Q: The target is an anti-sigma factor antagonist from Acidobacteriota.

Target sequence: MRARAMQASVRQSGNATIVDVVGDIDLENSPRLRKTLLEALRQAPRVIVNLQQVGYIDSSGIASLVEGLKESQTRKTRFILFGLSKAAREVFRLTRLIHVFEVYETEEQALAA

Starting minibinder: EEEEEEEAAGVISPELRRLFANLVAALSPDLRRWLIELLKEAIPKDDEDDPELREFYKFLKNF

Folding the sequences together gives this model.
Amino acid sequence: MRARAMQASVRQSGNATIVDVVGDIDLENSPRLRKTLLEALRQAPRVIVNLQQVGYIDSSGIASLVEGLKESQTRKTRFILFGLSKAAREVFRLTRLIHVFEVYETEEQALAA
Amino acid sequence: EEEEEEEAAGVISPELRRLFANLVAALSPDLRRWLIELLKEAIPKDDEDDPELREFYKFLKNF
């Protein structure tokens, strides 16, 4: 039914695991995103989430990211986002999540953090 | 009526209120409590008087 299914794929760059997310994140697929993030967080000291190809993310998707953040603090791993859309970045600012997430614009910035 | 109340301290736009409610409803009770504590540690004490932040805490506490 949806015009575009969400895909989350995993690749390595040095000691970081990069999760490339493509498509819209909503209630139907946010549990899959959460599972992918939690698995990555258990296996790598740095997890970087590429959101450059995510056009829409709803509250369930953001909740999955918050769950990942909690896991990262439990495990003492770095949990970094990059490429938030303008709309998603505004949500992060308004909820003050921007103060607790590490958010960058590009992969190069995220890797250099 | 709602326009003027949106500009008063502690009053936020209907869209922002809806955003806060939807996000908090998507968080488990344990995650809400954890997030409140995390934000308190990350945000300076004087920012606690920010009306938007106070409204967000209100939603987090009431779910």

All structures and binding effects here are computed predictions, and none comes from a measurement.

The binder's Leu16 touches target Leu94, Ala26 grazes Ser59, Ser60 and Ala63, and Phe56 rests on Thr95. What is the expected binding outcome of p.Leu16Asn/p.Ala26Lys/p.Phe56Ala?

A: Probably diminished binding, so the starting design remains the baseline. Asn16 still meets target Leu94, Lys26 lies against both serines, and Ala56 shifts to Arg96. Binder Leu23 loses its backbone hydrogen bond to Ser59, and Asp50 its salt bridge to Arg96. Reduced hydrophobic cover may contribute, but no single mutation can be blamed.

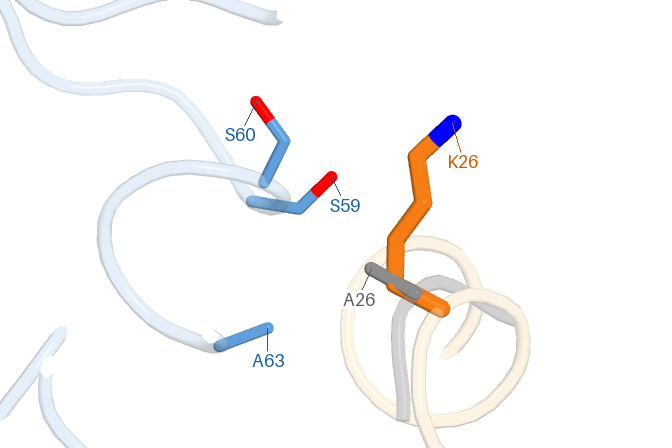
Binder p.Ala26Lys near target Ser59, Ser60 and Ala63, with the old side chain gray, the new one orange and target residues blue. Only one of the repeated predictions is pictured each time, with dashes for its possible hydrogen bonds; the text follows the consensus of the predictions, so the two can differ.

Q: Binder Leu19 contacts target Val91, Leu39 contacts Arg96 and Val100, and Ala42 brushes His99 and Val100. Summarise the binding consequence of p.Leu19Asp/p.Leu39Arg/p.Ala42Met.

A: Reduced predicted binding. Met42 reaches target Val100, but neither Asp19 nor Arg39 holds a lasting contact. Charged groups are plausibly poor replacements for leucines that cover valines.

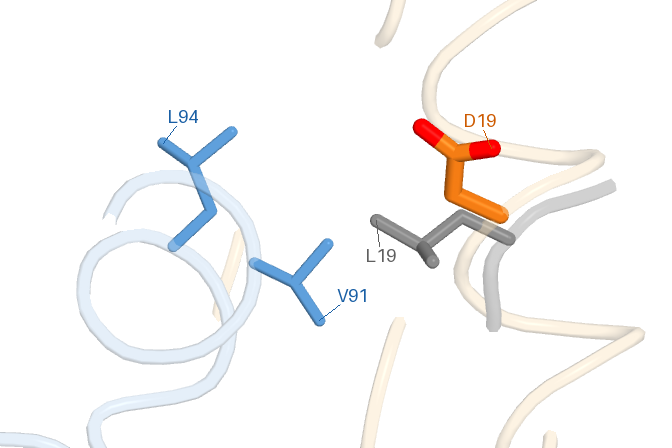
Binder p.Leu19Asp with target Val91 and Leu94.

Q: Besides Leu16 and Leu39, the binder has Leu31, lying across target Val66, Glu67 and Lys70. Claim: p.Leu16Lys/p.Leu31Lys/p.Leu39Glu and the baseline bind about equally. True or false?

A: False; the mutant is predicted to bind far worse. It has no reliable placement on the target, so its contacts are unknown. Burying the new charges would probably cost too much in lost hydration.

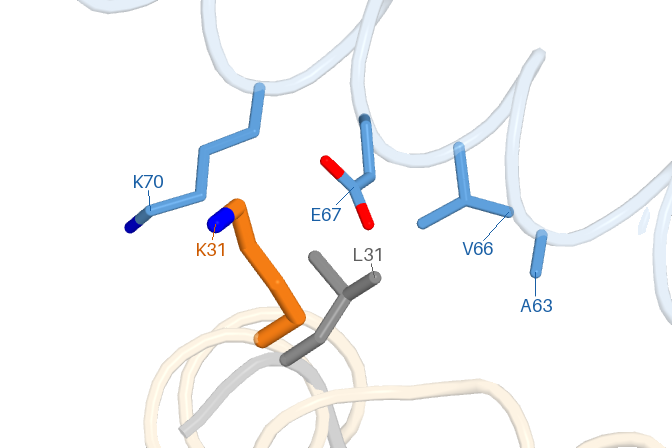
Binder p.Leu31Lys with target Ala63, Val66, Glu67 and Lys70.

Q: Say whether p.Leu39Lys alone, at the binder's contact with target Arg96 and Val100, hurts or helps.

A: It hurts predicted binding. Lys39 hydrogen-bonds to the backbone of target Thr95 but gives up leucine's packing, and binder Glu52 loses its salt bridge to Arg96. The new bond apparently cannot repay the lost nonpolar contact, and a positive charge near arginine may add to the cost.

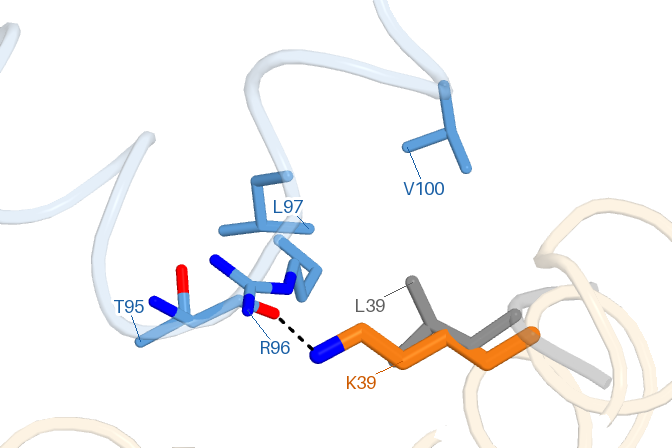
Binder p.Leu39Lys with target Thr95, Arg96, Leu97 and Val100.

Q: Glu52, in the binder's third helix, forms that salt bridge with target Arg96. Does p.Glu52Tyr tend to improve or spoil binding?

A: It seems to do neither in the predictions, and the baseline stands. Tyr52 settles against target Leu94 instead. Either this packing offsets the missing salt bridge, or the bridge contributes little.

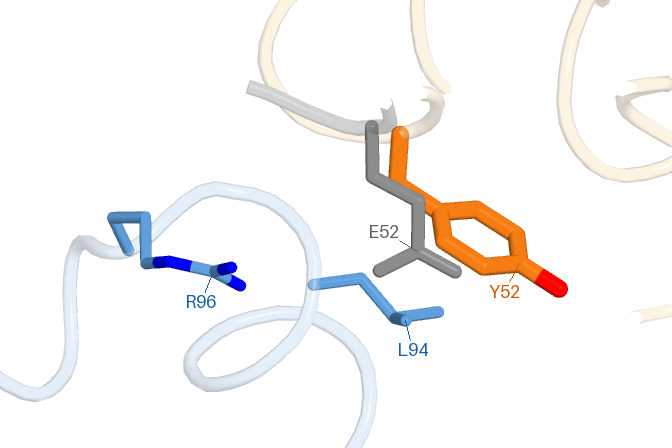
Binder p.Glu52Tyr with target Leu94 and Arg96.

Q: What is the expected outcome of p.Leu39Gln, again replacing the binder leucine beside target Arg96 and Val100?

A: Probably diminished binding. Gln39 keeps both contacts and hydrogen-bonds to the target backbone at Thr95 and Arg96, while binder Glu52 gains a salt bridge to Arg93. The contacts alone do not explain the decline. Perhaps even an uncharged amide pays too much to leave water for this site.

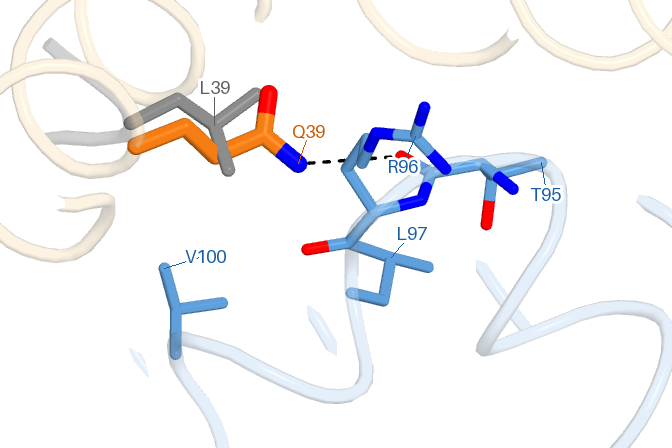
Binder p.Leu39Gln with target Thr95, Arg96, Leu97 and Val100.

Q: Summarise the consequence of p.Leu39Met at that same contact.

A: Essentially unaltered predicted binding, and the mutation is not kept. Met39 touches target Arg96, though no longer Val100. Since lysine and glutamine both fare worse, nonpolar character seems to matter more here than leucine's exact shape.

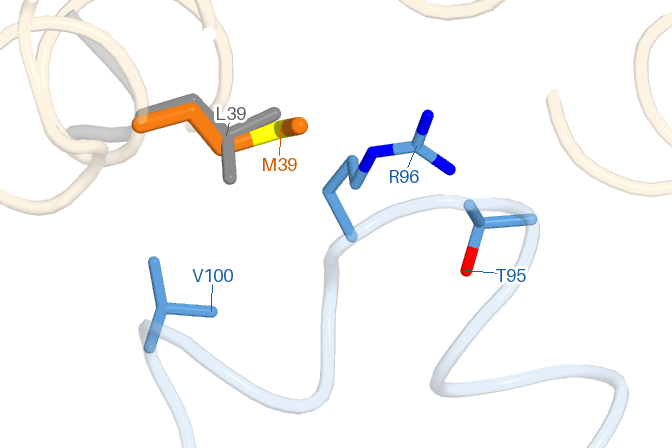
Binder p.Leu39Met with target Thr95, Arg96 and Val100.

Q: Leu27, in the loop between the binder's first two helices, covers target Ala63 and Val66. Leu38, like Leu39, touches target Val100. Claim: p.Leu27Glu/p.Leu38Met/p.Leu39Phe binds about as well as the baseline. True or false?

A: False; predicted binding is far worse, with no dependable model of the complex. A carboxylate facing alanine and valine is one suspect, and a rigid ring at binder position 39 is another.

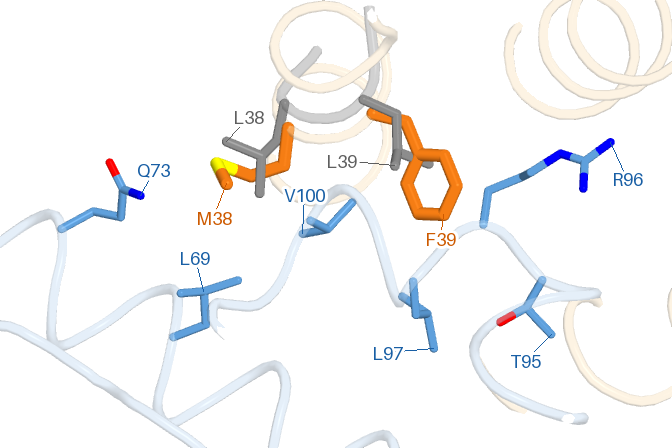
Binder p.Leu39Phe/p.Leu38Met with target Leu69, Gln73, Thr95, Arg96, Leu97 and Val100.

Q: Binder Asn22 skims target Ser59, Leu35 meets Leu97, and Leu53 leans on Arg96. Say whether p.Asn22Met/p.Leu35Lys/p.Leu53Phe hurts or helps.

A: It hurts badly in the predictions, leaving the binder's position uncertain. Lys35 is a plausible cause, since it puts a charge where two leucines meet, though it is not tested separately.

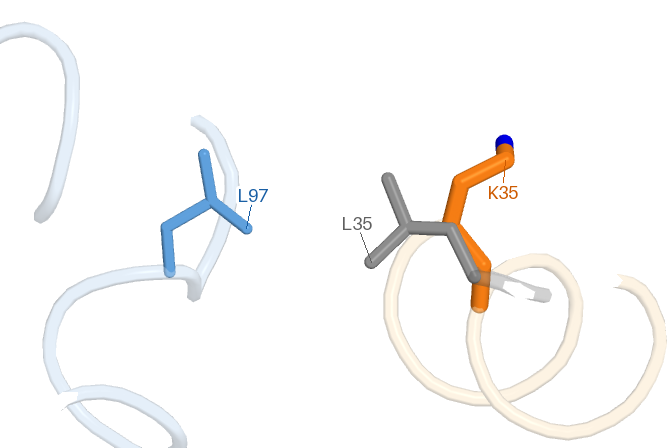
Binder p.Leu35Lys with target Leu97.

Q: Binder Trp34 spans target Val66, Leu69 and Lys70, Leu38 touches Val100, and Glu52 pairs with Arg96. Does p.Trp34Tyr/p.Leu38Gln/p.Glu52Asp tend to improve or spoil binding?

A: Apparently neither; predicted binding is similar, and the baseline stays. Tyr34 keeps tryptophan's partners and adds target Gln73, and Gln38 still meets Val100. The shorter Asp52 hardly reaches Arg96, and binder Asp50 also loses its bridge. This suggests that another aromatic can serve at position 34 and that the salt bridges are dispensable, although gains and losses could be cancelling.

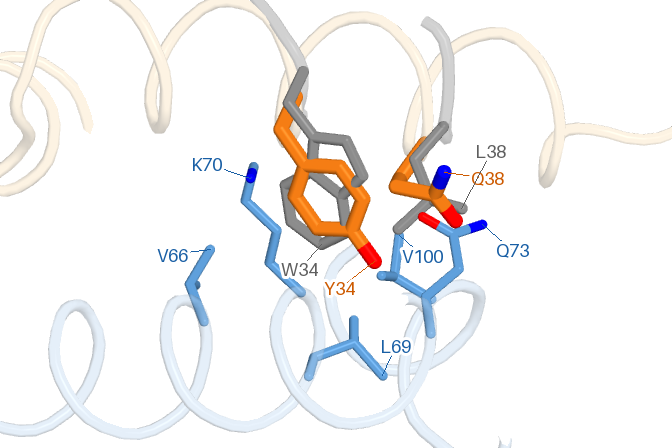
Binder p.Trp34Tyr/p.Leu38Gln with target Val66, Leu69, Lys70, Gln73 and Val100.

Q: Binder Phe20 covers target Leu94 and Thr95, Leu31 spans Val66, Glu67 and Lys70, and Leu38 meets Val100. What is the expected outcome of p.Phe20Asn/p.Leu31Tyr/p.Leu38Tyr?

A: Probably much diminished binding, with no trustworthy bound arrangement. Asn20 removes a large hydrophobic surface, and the tyrosines may crowd spaces that suit leucine. Their separate effects are unknown.

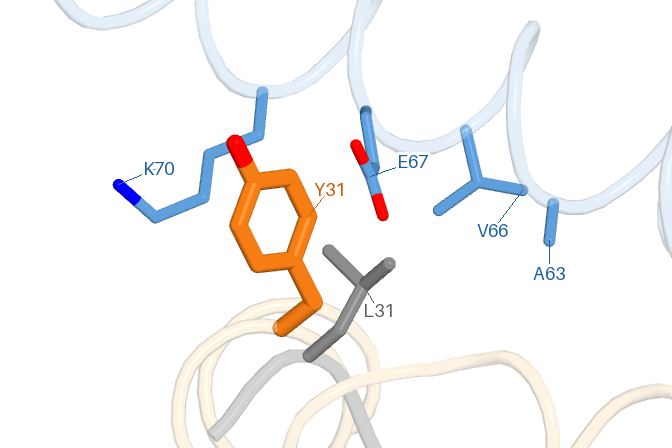
Binder p.Leu31Tyr with target Ala63, Val66, Glu67 and Lys70.

Q: Summarise the consequence of p.Phe20Trp, which enlarges the binder ring facing target Leu94 and Thr95.

A: Roughly unaltered predicted binding, so phenylalanine stays. Trp20 keeps only target Thr95. Binder Leu19 and Leu23 lose contacts, while Leu35 gains Val66 and Phe56 gains Arg96. The interface seems to absorb the larger ring by redistributing its packing.

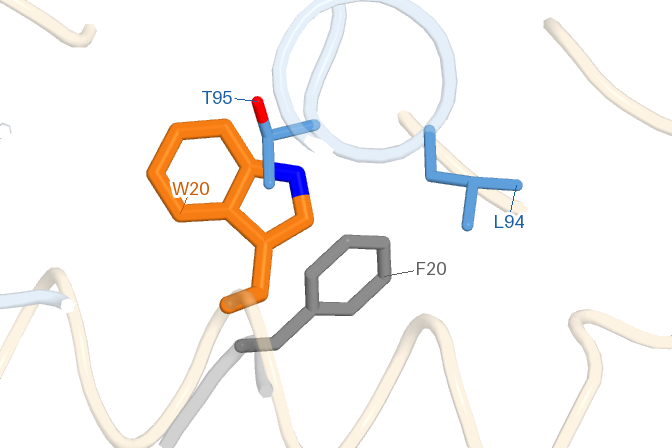
Binder p.Phe20Trp with target Leu94 and Thr95.

Q: Binder Leu16 touches target Leu94, Leu27 touches Ala63 and Val66, and Phe56 touches Thr95. Claim: p.Leu16Thr/p.Leu27Tyr/p.Phe56Gln and the baseline bind about equally. True or false?

A: False; the mutant is expected to bind far worse, and no convincing complex emerges. All three positions become more polar, and Tyr27 adds bulk to the loop. Either effect could be responsible.

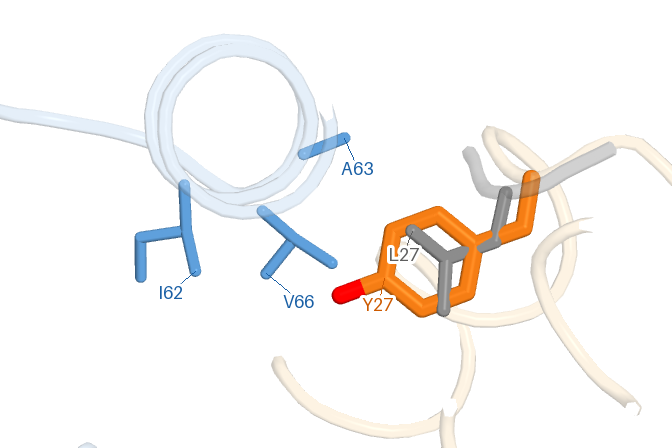
Binder p.Leu27Tyr with target Ile62, Ala63 and Val66.

Q: Say whether p.Phe56Ala alone, removing the binder ring from target Thr95, hurts or helps.

A: Neither, by prediction, and it is not carried forward. Ala56 makes no persistent target contact, and binder Leu23 loses its hydrogen bond to Ser59, so both ring and bond look expendable. The decline with p.Leu16Asn/p.Ala26Lys/p.Phe56Ala therefore probably involves its other mutations.

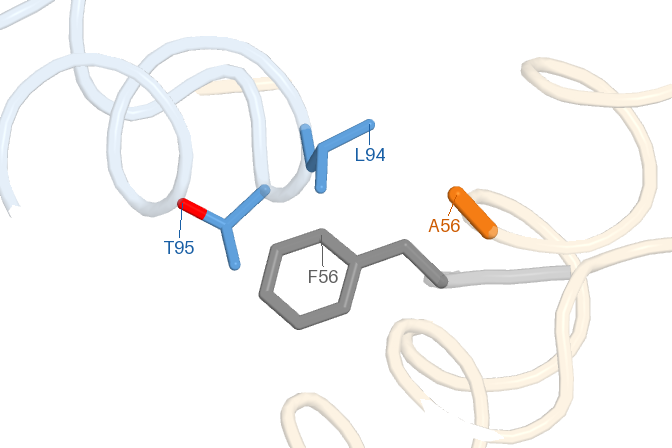
Binder p.Phe56Ala with target Leu94 and Thr95.

Q: Does p.Leu27Met, in the binder loop over target Ala63 and Val66, tend to improve or spoil binding?

A: It tends to improve predicted binding, and this mutant becomes the baseline. Met27 keeps target Val66 but not Ala63, and binder Leu23 now nestles against Ser59. The contacts give no clear explanation, but a flexible, unbranched nonpolar chain may let the loop and neighboring helix sit more comfortably.

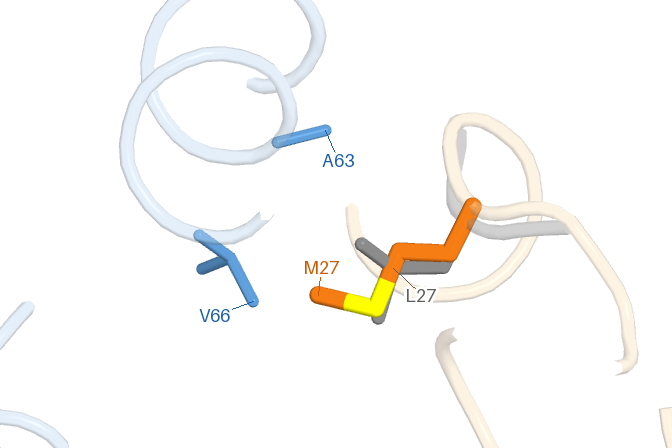
Binder p.Leu27Met with target Ala63 and Val66.

Q: Binder Met27 now rests on target Val66. What is the expected outcome of p.Met27Tyr?

A: Probably much diminished binding, so methionine stays. Tyr27 touches target Ala63 and Val66 and even hydrogen-bonds to the Ala63 backbone, so the contacts do not account for the drop. The stiff ring may fit poorly or bury its hydroxyl at a cost, which could also help explain the earlier mutant containing Tyr27.

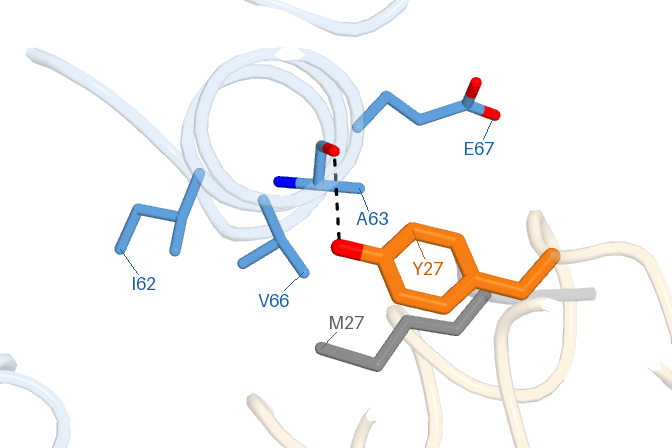
Binder p.Met27Tyr with target Ile62, Ala63, Val66 and Glu67.

Q: Binder Leu23 touches target Ser59, Ile62 and Thr95, Leu39 touches Arg96 and Val100, and Leu53 touches Arg96. Summarise the consequence of p.Leu23Ile/p.Leu39Met/p.Leu53Ala.

A: Enhanced predicted binding, and all three mutations enter the baseline. Ile23 contacts target Ile62 and Leu97, Met39 spans Arg96, Leu97 and Val100, and Ala53 only grazes Arg96. Binder Leu16 and Leu19 gain Thr95, and Met27 reaches Ala63. Closer packing around target Leu97 may explain the gain. Met39 alone makes little difference in the starting design, and the credit here cannot be divided.

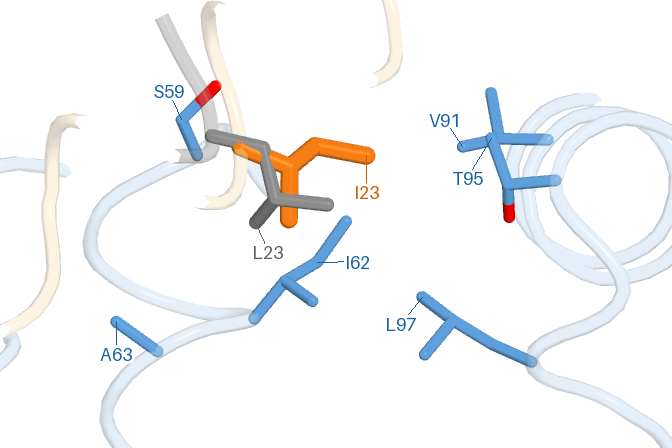
Binder p.Leu23Ile with target Ser59, Ile62, Ala63, Val91, Thr95 and Leu97.

Q: Which design is best overall?

A: The one carrying p.Leu23Ile/p.Leu27Met/p.Leu39Met/p.Leu53Ala. It is predicted to bind far better than the starting design, with a confidently modelled interface.

Final sequence: EEEEEEEAAGVISPELRRLFANIVAAMSPDLRRWLIELMKEAIPKDDEDDPEAREFYKFLKNF

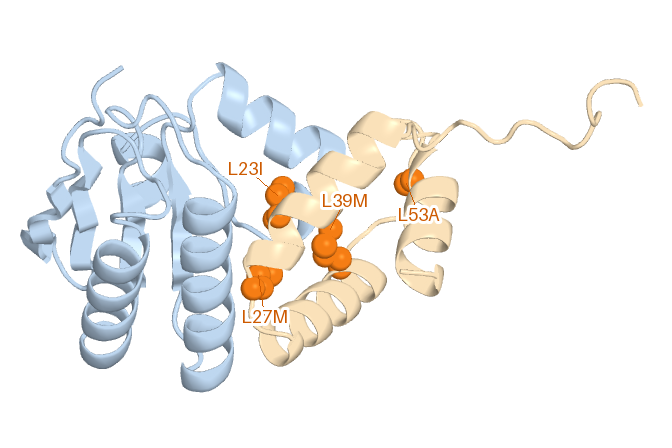
The final complex, with the target pale blue, the binder pale orange and side chains that differ from the start as orange spheres.

Q: What does this target want from a binder?

A: The predictions favor a broad hydrophobic face. In the binder's first helix, Leu16, Leu19 and Phe20 cover target Val91, Leu94 and Thr95, while Ile23 reaches Ile62 and Leu97. In the second, Leu31, Trp34, Leu35, Leu38 and Met39 run from target Val66, Leu69 and Lys70 to Leu97 and Val100.

The clearest preferences are for flexible, nonpolar methionine at binder position 27, over target Ala63 and Val66, and for leucine or methionine at 39. Positions 20 and 34 appear to accept other aromatics, and 38 may tolerate glutamine. The third helix looks more forgiving, since Glu52 and Phe56 can each be replaced with little predicted effect. Binder Asp50 retains its salt bridge to target Arg96, though the bridge does not appear essential.

The predictions disfavor tyrosine at 27 and lysine or glutamine at 39, even though each forms a hydrogen bond to the target backbone. Charges at 16, 19, 27, 31 and 35 also look risky, although that evidence comes only from combined mutations.